Mutating a minibinder against a VapC ribonuclease

The target was a PIN domain ribonuclease of the VapC toxin family, from an unclassified member of the Bacteroidota. Its binding site was a largely helical surface with a loop at one edge.

Target sequence: MRYAFDTGYFFSLFGQPNDTVRSSWSDLREGSATGIVSGTVLFELKRHALVGRLSASDVDILIARAETAFRVVWMGSVSHAERVAGLAHGEGLSMADALVLAAALEANAARLYTGDRDLLALDGFESLEIADV

Starting minibinder, 79 residues: MDRDRERSRERRYYLRKAVEFLKKYAKKNGKSPDFVELMGDDLQDIKDILKAYKKHSDSDGSEYLQKAEKYYLKAEKAA

Structure prediction before any mutation:
């Protein structure tokens, strides 16, 4: 099963992870699920570490494994940029939320784990389950 | 009994001890002990945590980091 994650998921993972975060992470570690992140999630995690909102060592551990532990979806084409713009405009999302949603859809994620209310409001969009953390 | 089961149990013990000391180090230094627990499944996980902690190491709790590395090396030998 393919799980997508936003930046807020990792704040929970590094903080006080609830049962949802613990269970979804366990699925990745056991190999019953594969993980998907937008490249913007990696940017945001590093930026938060640089400003002291996250532990630099915790973020370094995750980033060191990012391209082997996750499918990282980059905005690396005009087609992808147009899709992100369409989602942002059509669904009233911030650029960051549209990048996360586009990554999930591009990678055919079955589920996106997020605490973001704007993303949660789109549960079922293009058959994507959006689960609260 | 079964020598493979004995070595596997010994390796798991050393990995658990390494995680225990990494969690103590994390707690003392404002890092995430819960993330250490969730990450620390195998030799590569613990190696990566040790590398990151050494890169950002503090003077506090260095003995915990040394103990974690000791048990990592024991687990590596038992593998």
């Amino acid at each position: 099963m393919r799980y997508a994650f936003d930046t807020g998921y990792f704040f929970s993972l590094f903080g006080q992870p609830n049962d949802t975060v613990r269970s979804s992470w366990s699925d990745l570690r056991e190999g019953s699920a594969t993980g998907i992140v937008s490249g913007t999630v990696l940017f945001e995690l590093k930026r938060h570490a640089l400003v002291g909102r996250l532990s630099a060592s915790d973020v370094d551990i995750l980033i060191a494994r990012a391209e082997t532990a996750f499918r990282v979806v980059w905005m690396g084409s005009v087609s992808h940029a147009e899709r992100v713009a369409g989602l942002a405009h059509g669904e009233g999302l911030s650029m960051a939320d549209a990048l996360v949603l586009a990554a999930a859809l591009e990678a055919n994620a079955a589920r996106l784990y997020t605490g973001d209310r704007d993303l949660l409001a789109l549960d079922g969009f293009e058959s994507l389950e959006i689960a609260d953390v | 009994m079964d020598r493979d089961r004995e070595r596997s149990r010994e390796r798991r013990y050393y990995l658990r001890k390494a995680v225990e000391f990494l969690k103590k180090y994390a707690k003392k230094n404002g890092k995430s002990p819960d993330f250490v627990e969730l990450m620390g499944d195998d030799l590569q996980d613990i190696k990566d945590i040790l590398k990151a902690y050494k890169k950002h190491s503090d003077s506090d709790g260095s003995e915990y980091l040394q103990k974690a590395e000791k048990y990592y090396l024991k687990a590596e030998k038992a593998a």

The site combined nonpolar target residues (L13, F14, P17, W25, I61) with arginines (R22, R29, R65) and aspartates (D58, D60). The binder met them with its second and third helices and nearby loops. Every structure here was modelled, and every verdict on binding is a prediction from those models, not a measurement. Each variant was made from the best design so far, the incumbent, and all mutated positions are the binder's.

1. The first variant changed D to R at position 4, in helix 1, and I to V at position 46, in helix 3. Neither original residue touched the target steadily. In the prediction, the pair seemed not to matter for binding, and the starting design stayed. The replacements made no steady contact either, which probably explains the indifference.

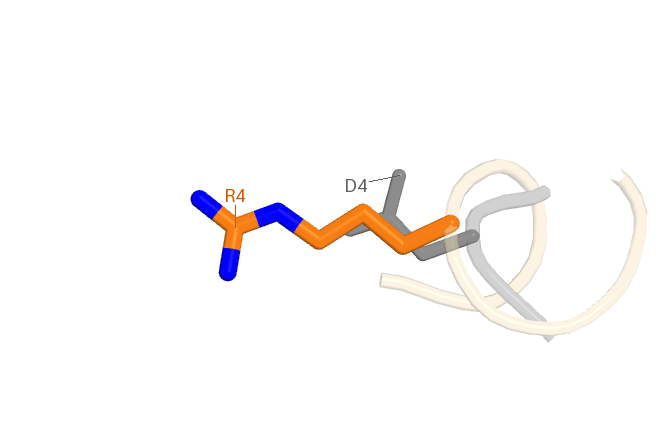
D to R at position 4, with the old binder laid onto the new pose, the old side chain gray and the new orange; target residues, blue in close-ups, are too distant to appear. Dashes in these pictures mark polar contacts in a single prediction; some don't hold up in repeat predictions, and the text doesn't count them.

2. Next came F to R at position 35 and K to H at position 55. In helix 2, F35 had rested against target L13, F14, D58 and I61, while K55 in helix 3 formed a salt bridge with target D60. The takeaway was that predicted binding deteriorated sharply, and both were dropped. The binder could not be placed reliably. Burying a charge among nonpolar residues is a plausible cause, though the mutations were not separated.

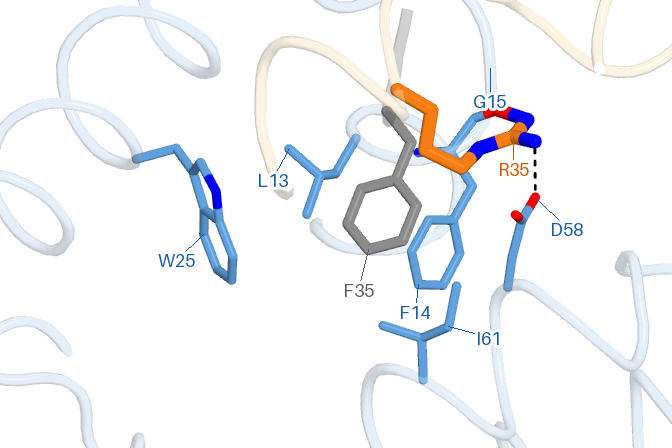
F to R at position 35, with target L13, F14, W25, D58 and I61.

3. S to D at position 32 altered a loop serine that lay against target F14 and hydrogen-bonded to its backbone, while the serine's own backbone bonded to target D58. Against the incumbent, modelled binding was judged far worse, and serine stayed. No dependable pose emerged. The new carboxylate may have been repelled by target D58 and nearby backbone oxygens.

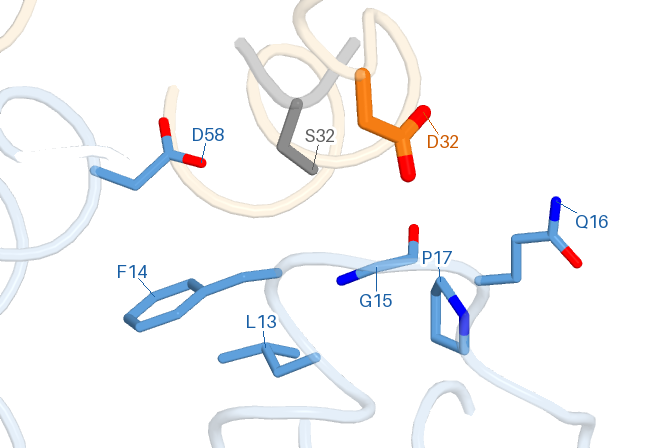
S to D at position 32, with target F14, G15, P17 and D58.

4. D to W at position 34 replaced a helix 2 residue that touched target P17 and paired with target R22. The mutant was expected to bind about as well as the incumbent and was not kept. Tryptophan spread across target G15, Q16, P17 and R22, so broader packing may have offset the lost salt bridge.

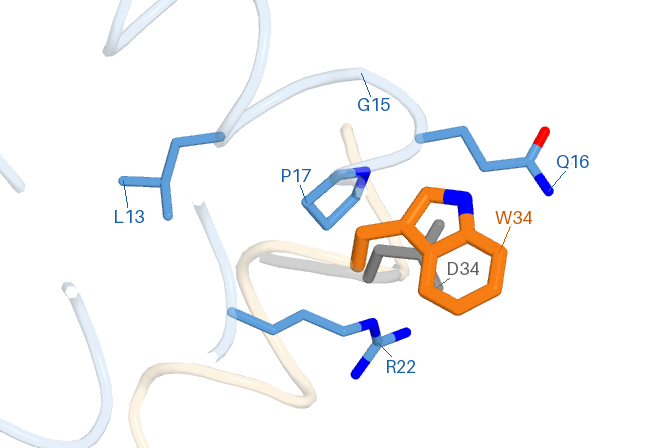
D to W at position 34, with target G15, Q16, P17 and R22.

5. D to N at position 48 neutralized a helix 3 residue that had formed a salt bridge with target R65. Introducing it raised predicted affinity, and the variant became the incumbent. N48 rested on target A64. Elsewhere, binder M39 reached target I61, and binder K31 and E37 gained hydrogen bonds to target S55 and R29, although other contacts lapsed. Shedding one charge from an acidic stretch may have let the interface settle differently.

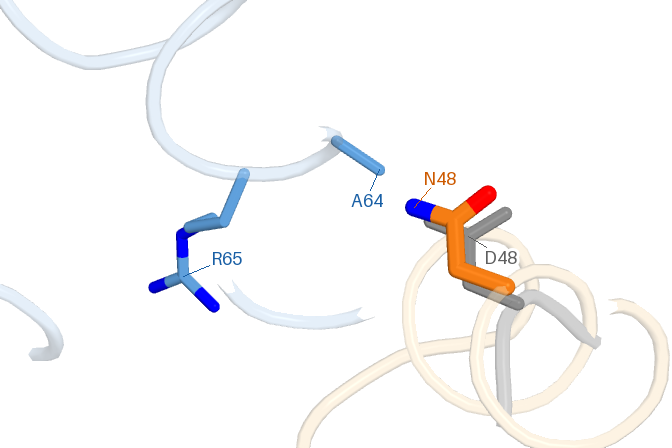
D to N at position 48, with target A64 and R65.

6. This variant combined K to V at position 31 with A to L at position 52. The loop lysine had hydrogen-bonded to target S55 and S57, and the helix 3 alanine sat against target S57 and I61. The pair seemed to hurt computed binding badly and was discarded. No trustworthy arrangement was found. Leucine may have crowded a tight spot, and valine's side chain cannot form hydrogen bonds.

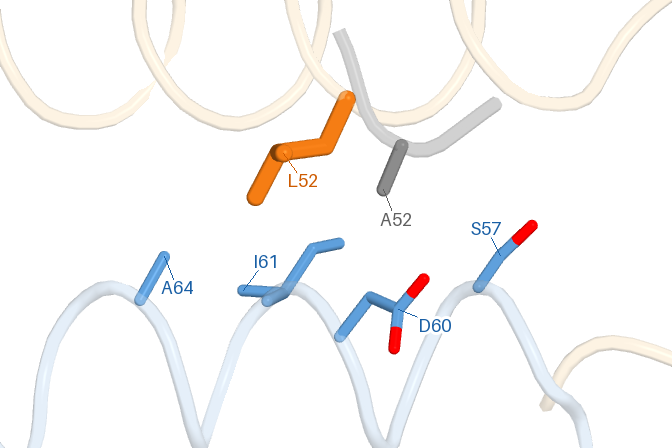
A to L at position 52, with target S57, D60, I61 and A64.

7. S to W at position 32 came with H to M at position 56. The serine had bonded to the backbone of target G15, while the helix 3 histidine touched target A56 and S57 and hydrogen-bonded to target D60. The upshot was a steep fall in predicted binding, so the incumbent stood. The pose was uncertain, but bulk in the loop or loss of the histidine's bond could have been responsible.

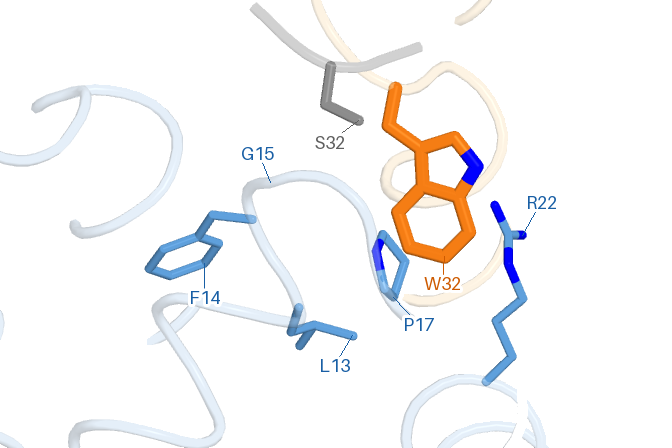
S to W at position 32, with target L13, F14, G15, P17 and R22.

8. N to A at position 48 was paired with D to P at position 60. The asparagine had touched target A64, whereas the binder's own D60, in a loop, had no steady partner. Modelled binding was judged better than the incumbent's, and both were carried forward. A48 lay against target R65, which gained a salt bridge from binder D42. Alanine suits helices and proline stiffens loops, so either might have helped.

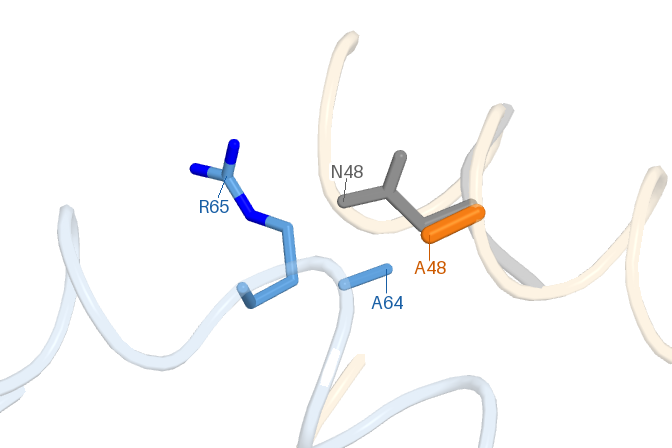
N to A at position 48, with target A64 and R65.

9. F to Y at position 21 added a hydroxyl to a helix 1 residue with no lasting target contact. The mutant was expected to bind much as the incumbent did, and phenylalanine stayed. Tyrosine also remained off the interface, presumably leaving its hydroxyl nothing on the target to engage.

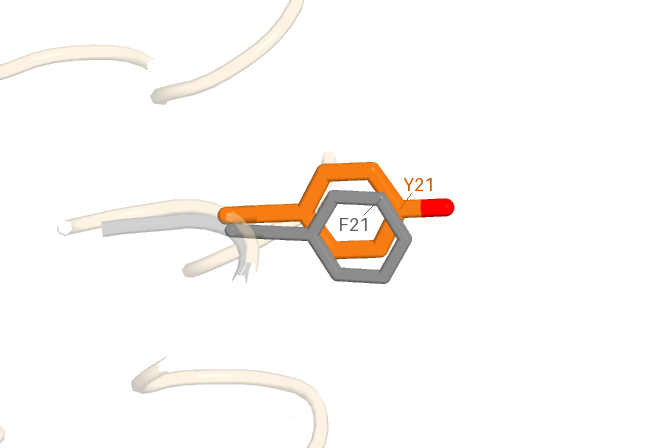
F to Y at position 21, with no target residue near enough to draw.

10. L to F at position 38 enlarged a helix 2 residue that lay against target P17 and W25, with a backbone hydrogen bond to the latter. Introducing it greatly lowered predicted affinity, and leucine was retained. The ring touched target L13, R22 and W25, but binder S32 lost its bond to target F14, and binder D34 left target P17. The bulkier side chain probably shifted its neighbors out of place.

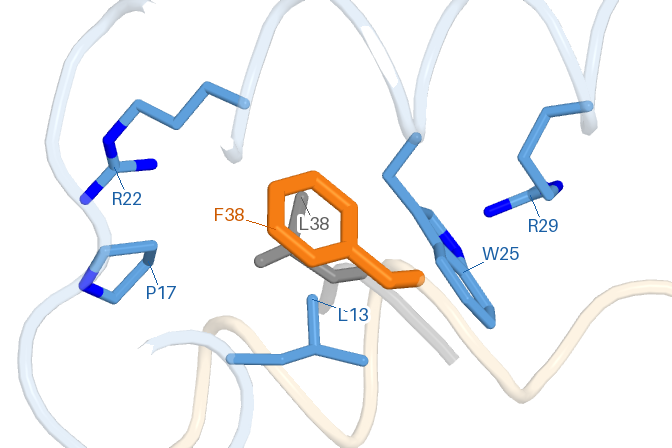
L to F at position 38, with target L13, P17, R22, W25 and R29.

11. Helix 2 received F to Y at position 35 and M to F at position 39. F35 had contacted target L13, F14, D58 and I61, and M39 had contacted target W25 and I61. In the model, these mutations seemed to hurt binding severely, and neither was kept. Without a credible pose, one can only suspect that the patch lacked room for an added hydroxyl or a rigid ring.

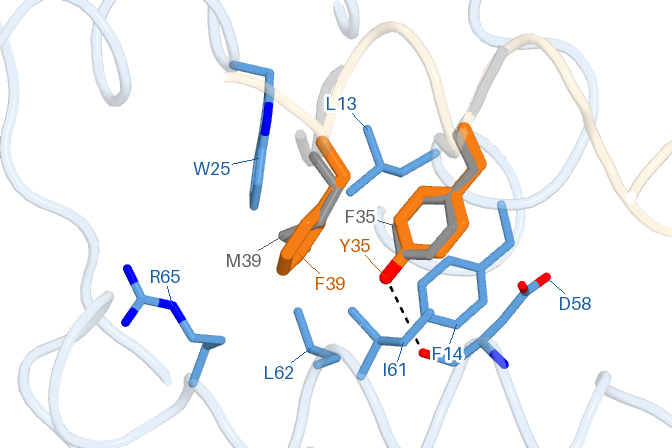
F to Y at position 35 and M to F at position 39, with target L13, F14, W25, D58 and I61.

12. Q to W at position 44 replaced a helix 3 glutamine that leaned on target R65. The takeaway was a large deterioration in predicted binding, and the variant was set aside. Tryptophan touched target A64 and R65, but that arginine lost its salt bridge with binder D42 and its contact with binder A48. The ring likely displaced more useful interactions than it supplied.

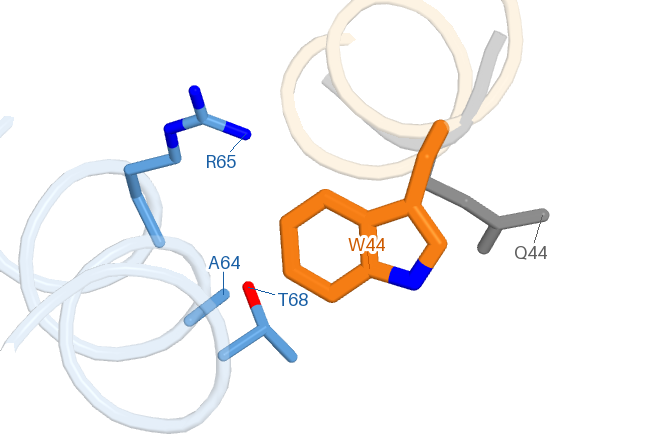
Q to W at position 44, with target A64, R65 and T68.

13. S to N at position 32 was combined with Q to E at position 44. The serine had bonded to the backbone of target F14, and the glutamine rested on target R65. Computed binding was judged better, making this the incumbent. Both replacements preserved those contacts, and binder M39 regained target R65, though binder K31 and D34 lost interactions. Glutamate may have complemented the arginine's charge, or the neutral amide may have suited the target backbone; neither was tested alone.

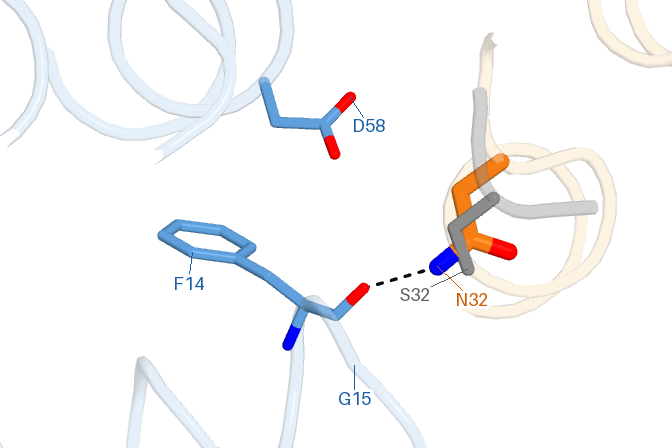
S to N at position 32, with target F14, G15 and D58.

14. E to D at position 20 came with K to L at position 31. The helix 1 glutamate had no steady target contact, and the lysine only grazed target S57. The mutant was expected to bind less avidly than the incumbent and was dropped. Leucine brushed target S55 and S57, and binder N32 gained a bond to the backbone of target G15. These contacts did not explain the decline.

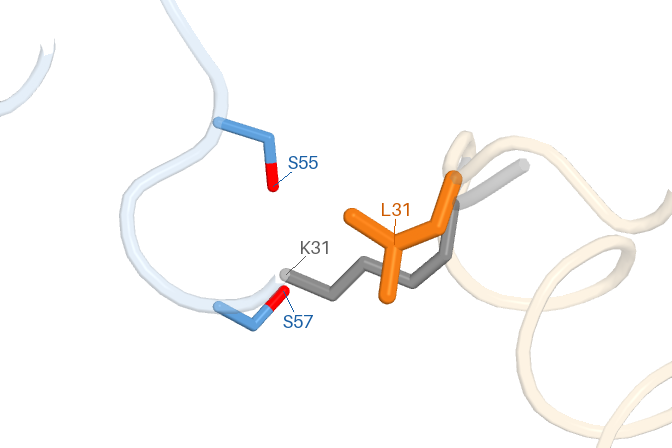
K to L at position 31, with target S55 and S57.

15. K to L at position 31 returned, now with D to G at position 41. The lysine had skimmed target S57, while the loop aspartate lay against target R29 in a salt bridge. Introducing both lowered predicted affinity steeply, and neither was retained. Leucine again made only glancing contact, glycine scarcely reached target R29, and binder M39 lost its backbone hydrogen bond to that arginine. Releasing the arginine plausibly added to the damage, although glycine was never tried alone.

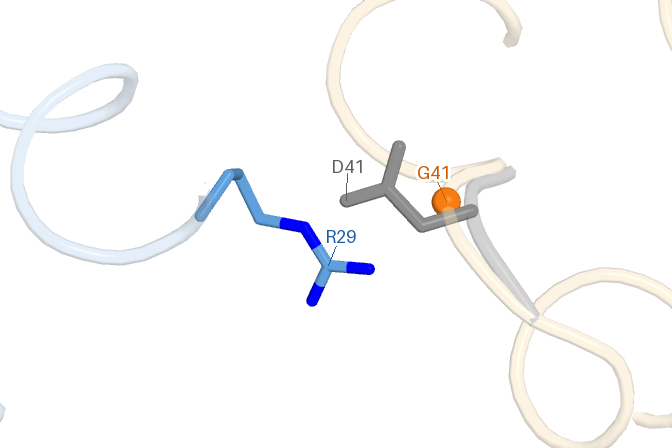
D to G at position 41, with target R29.

16. Helix 3 received D to W at position 45 and I to M at position 49. The aspartate had bridged target R29 and R65, and the isoleucine touched target I61. The pair seemed to hurt modelled binding greatly, so the incumbent remained. Methionine kept the isoleucine's contact, while tryptophan reached target W25, R29, I61, L62, R65 and A69. That packing may not have repaid the lost salt bridges and binder M39's separation from target I61 and R65.

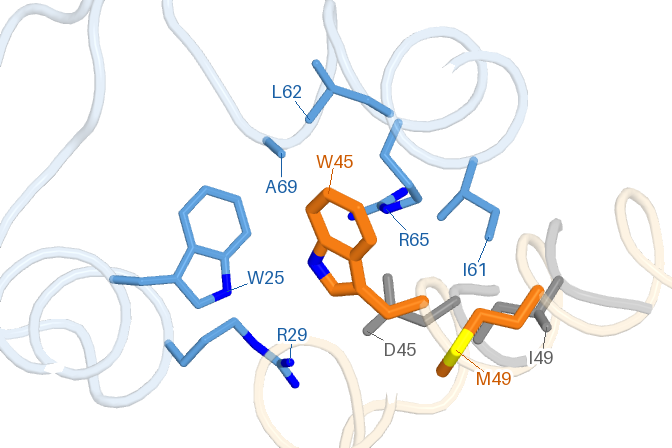
D to W at position 45 and I to M at position 49, with target W25, R29, I61 and R65.

17. L to K at position 38 accompanied A to E at position 52. The leucine had contacted target W25, and the alanine target S57 and I61. In short, predicted binding deteriorated drastically, and both were discarded. The model gave no convincing placement. Either mutation may have forced a charge into a closely packed, largely nonpolar spot.

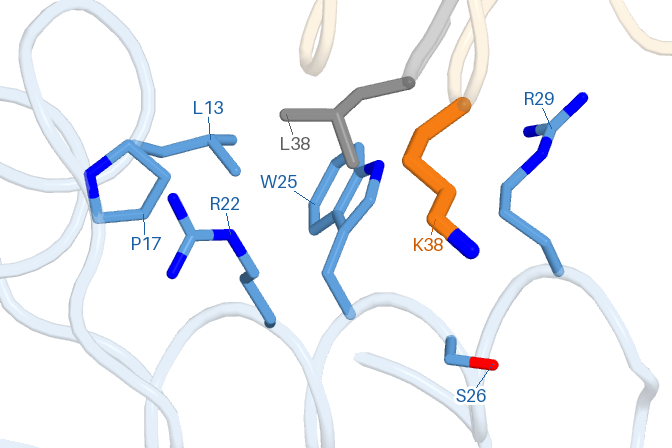
L to K at position 38, with target L13, P17, R22, W25 and R29.

18. L to T at position 38 was paired with E to Q at position 44, where the old side chains had lain against target W25 and R65, respectively. Modelled binding was judged far worse, and the incumbent held. Threonine still touched target W25 and glutamine moved to target T68, while target R65 lost binder D42 and A48. Thinner nonpolar packing, the missing charge or both may have been to blame.

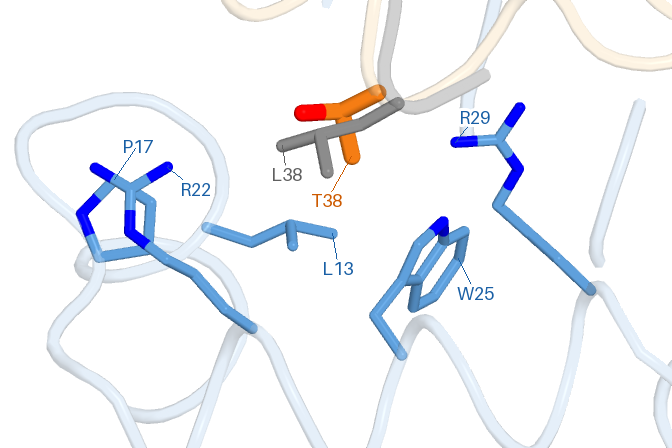
L to T at position 38, with target L13, P17, R22, W25 and R29.

The best design overall was variant 13, predicted to bind far better than the start. Its net mutations were S to N at position 32, Q to E at position 44, D to A at position 48 and D to P at position 60.

Final sequence: MDRDRERSRERRYYLRKAVEFLKKYAKKNGKNPDFVELMGDDLEDIKAILKAYKKHSDSPGSEYLQKAEKYYLKAEKAA

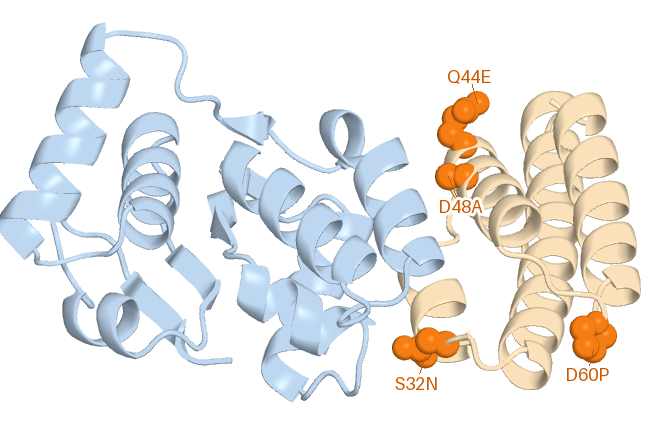
The whole final complex, with the target pale blue, the binder pale orange and side chains that differ from the start as orange spheres.

The predictions favored a closely fitted nonpolar center, with binder F35, L38, M39, I49 and a small A52 covering target F14, W25 and I61. Beside it they favored acidic side chains, with binder D41, D42, E44 and D45 facing target R29 and R65, although position 48 did better uncharged. At the edges, the best design placed a compact, neutral hydrogen-bonding residue at position 32 against the backbone of target F14, and kept binder K55 and H56 beside target D60.

The clearest things to avoid, from single mutations, were aspartate at position 32, phenylalanine at 38 and tryptophan at 44. Paired mutations argued, less directly, against adding charge or bulk to the center and against removing the acids at 41 and 45. Larger aromatic side chains often touched more of this target, but no variant that introduced one improved predicted binding.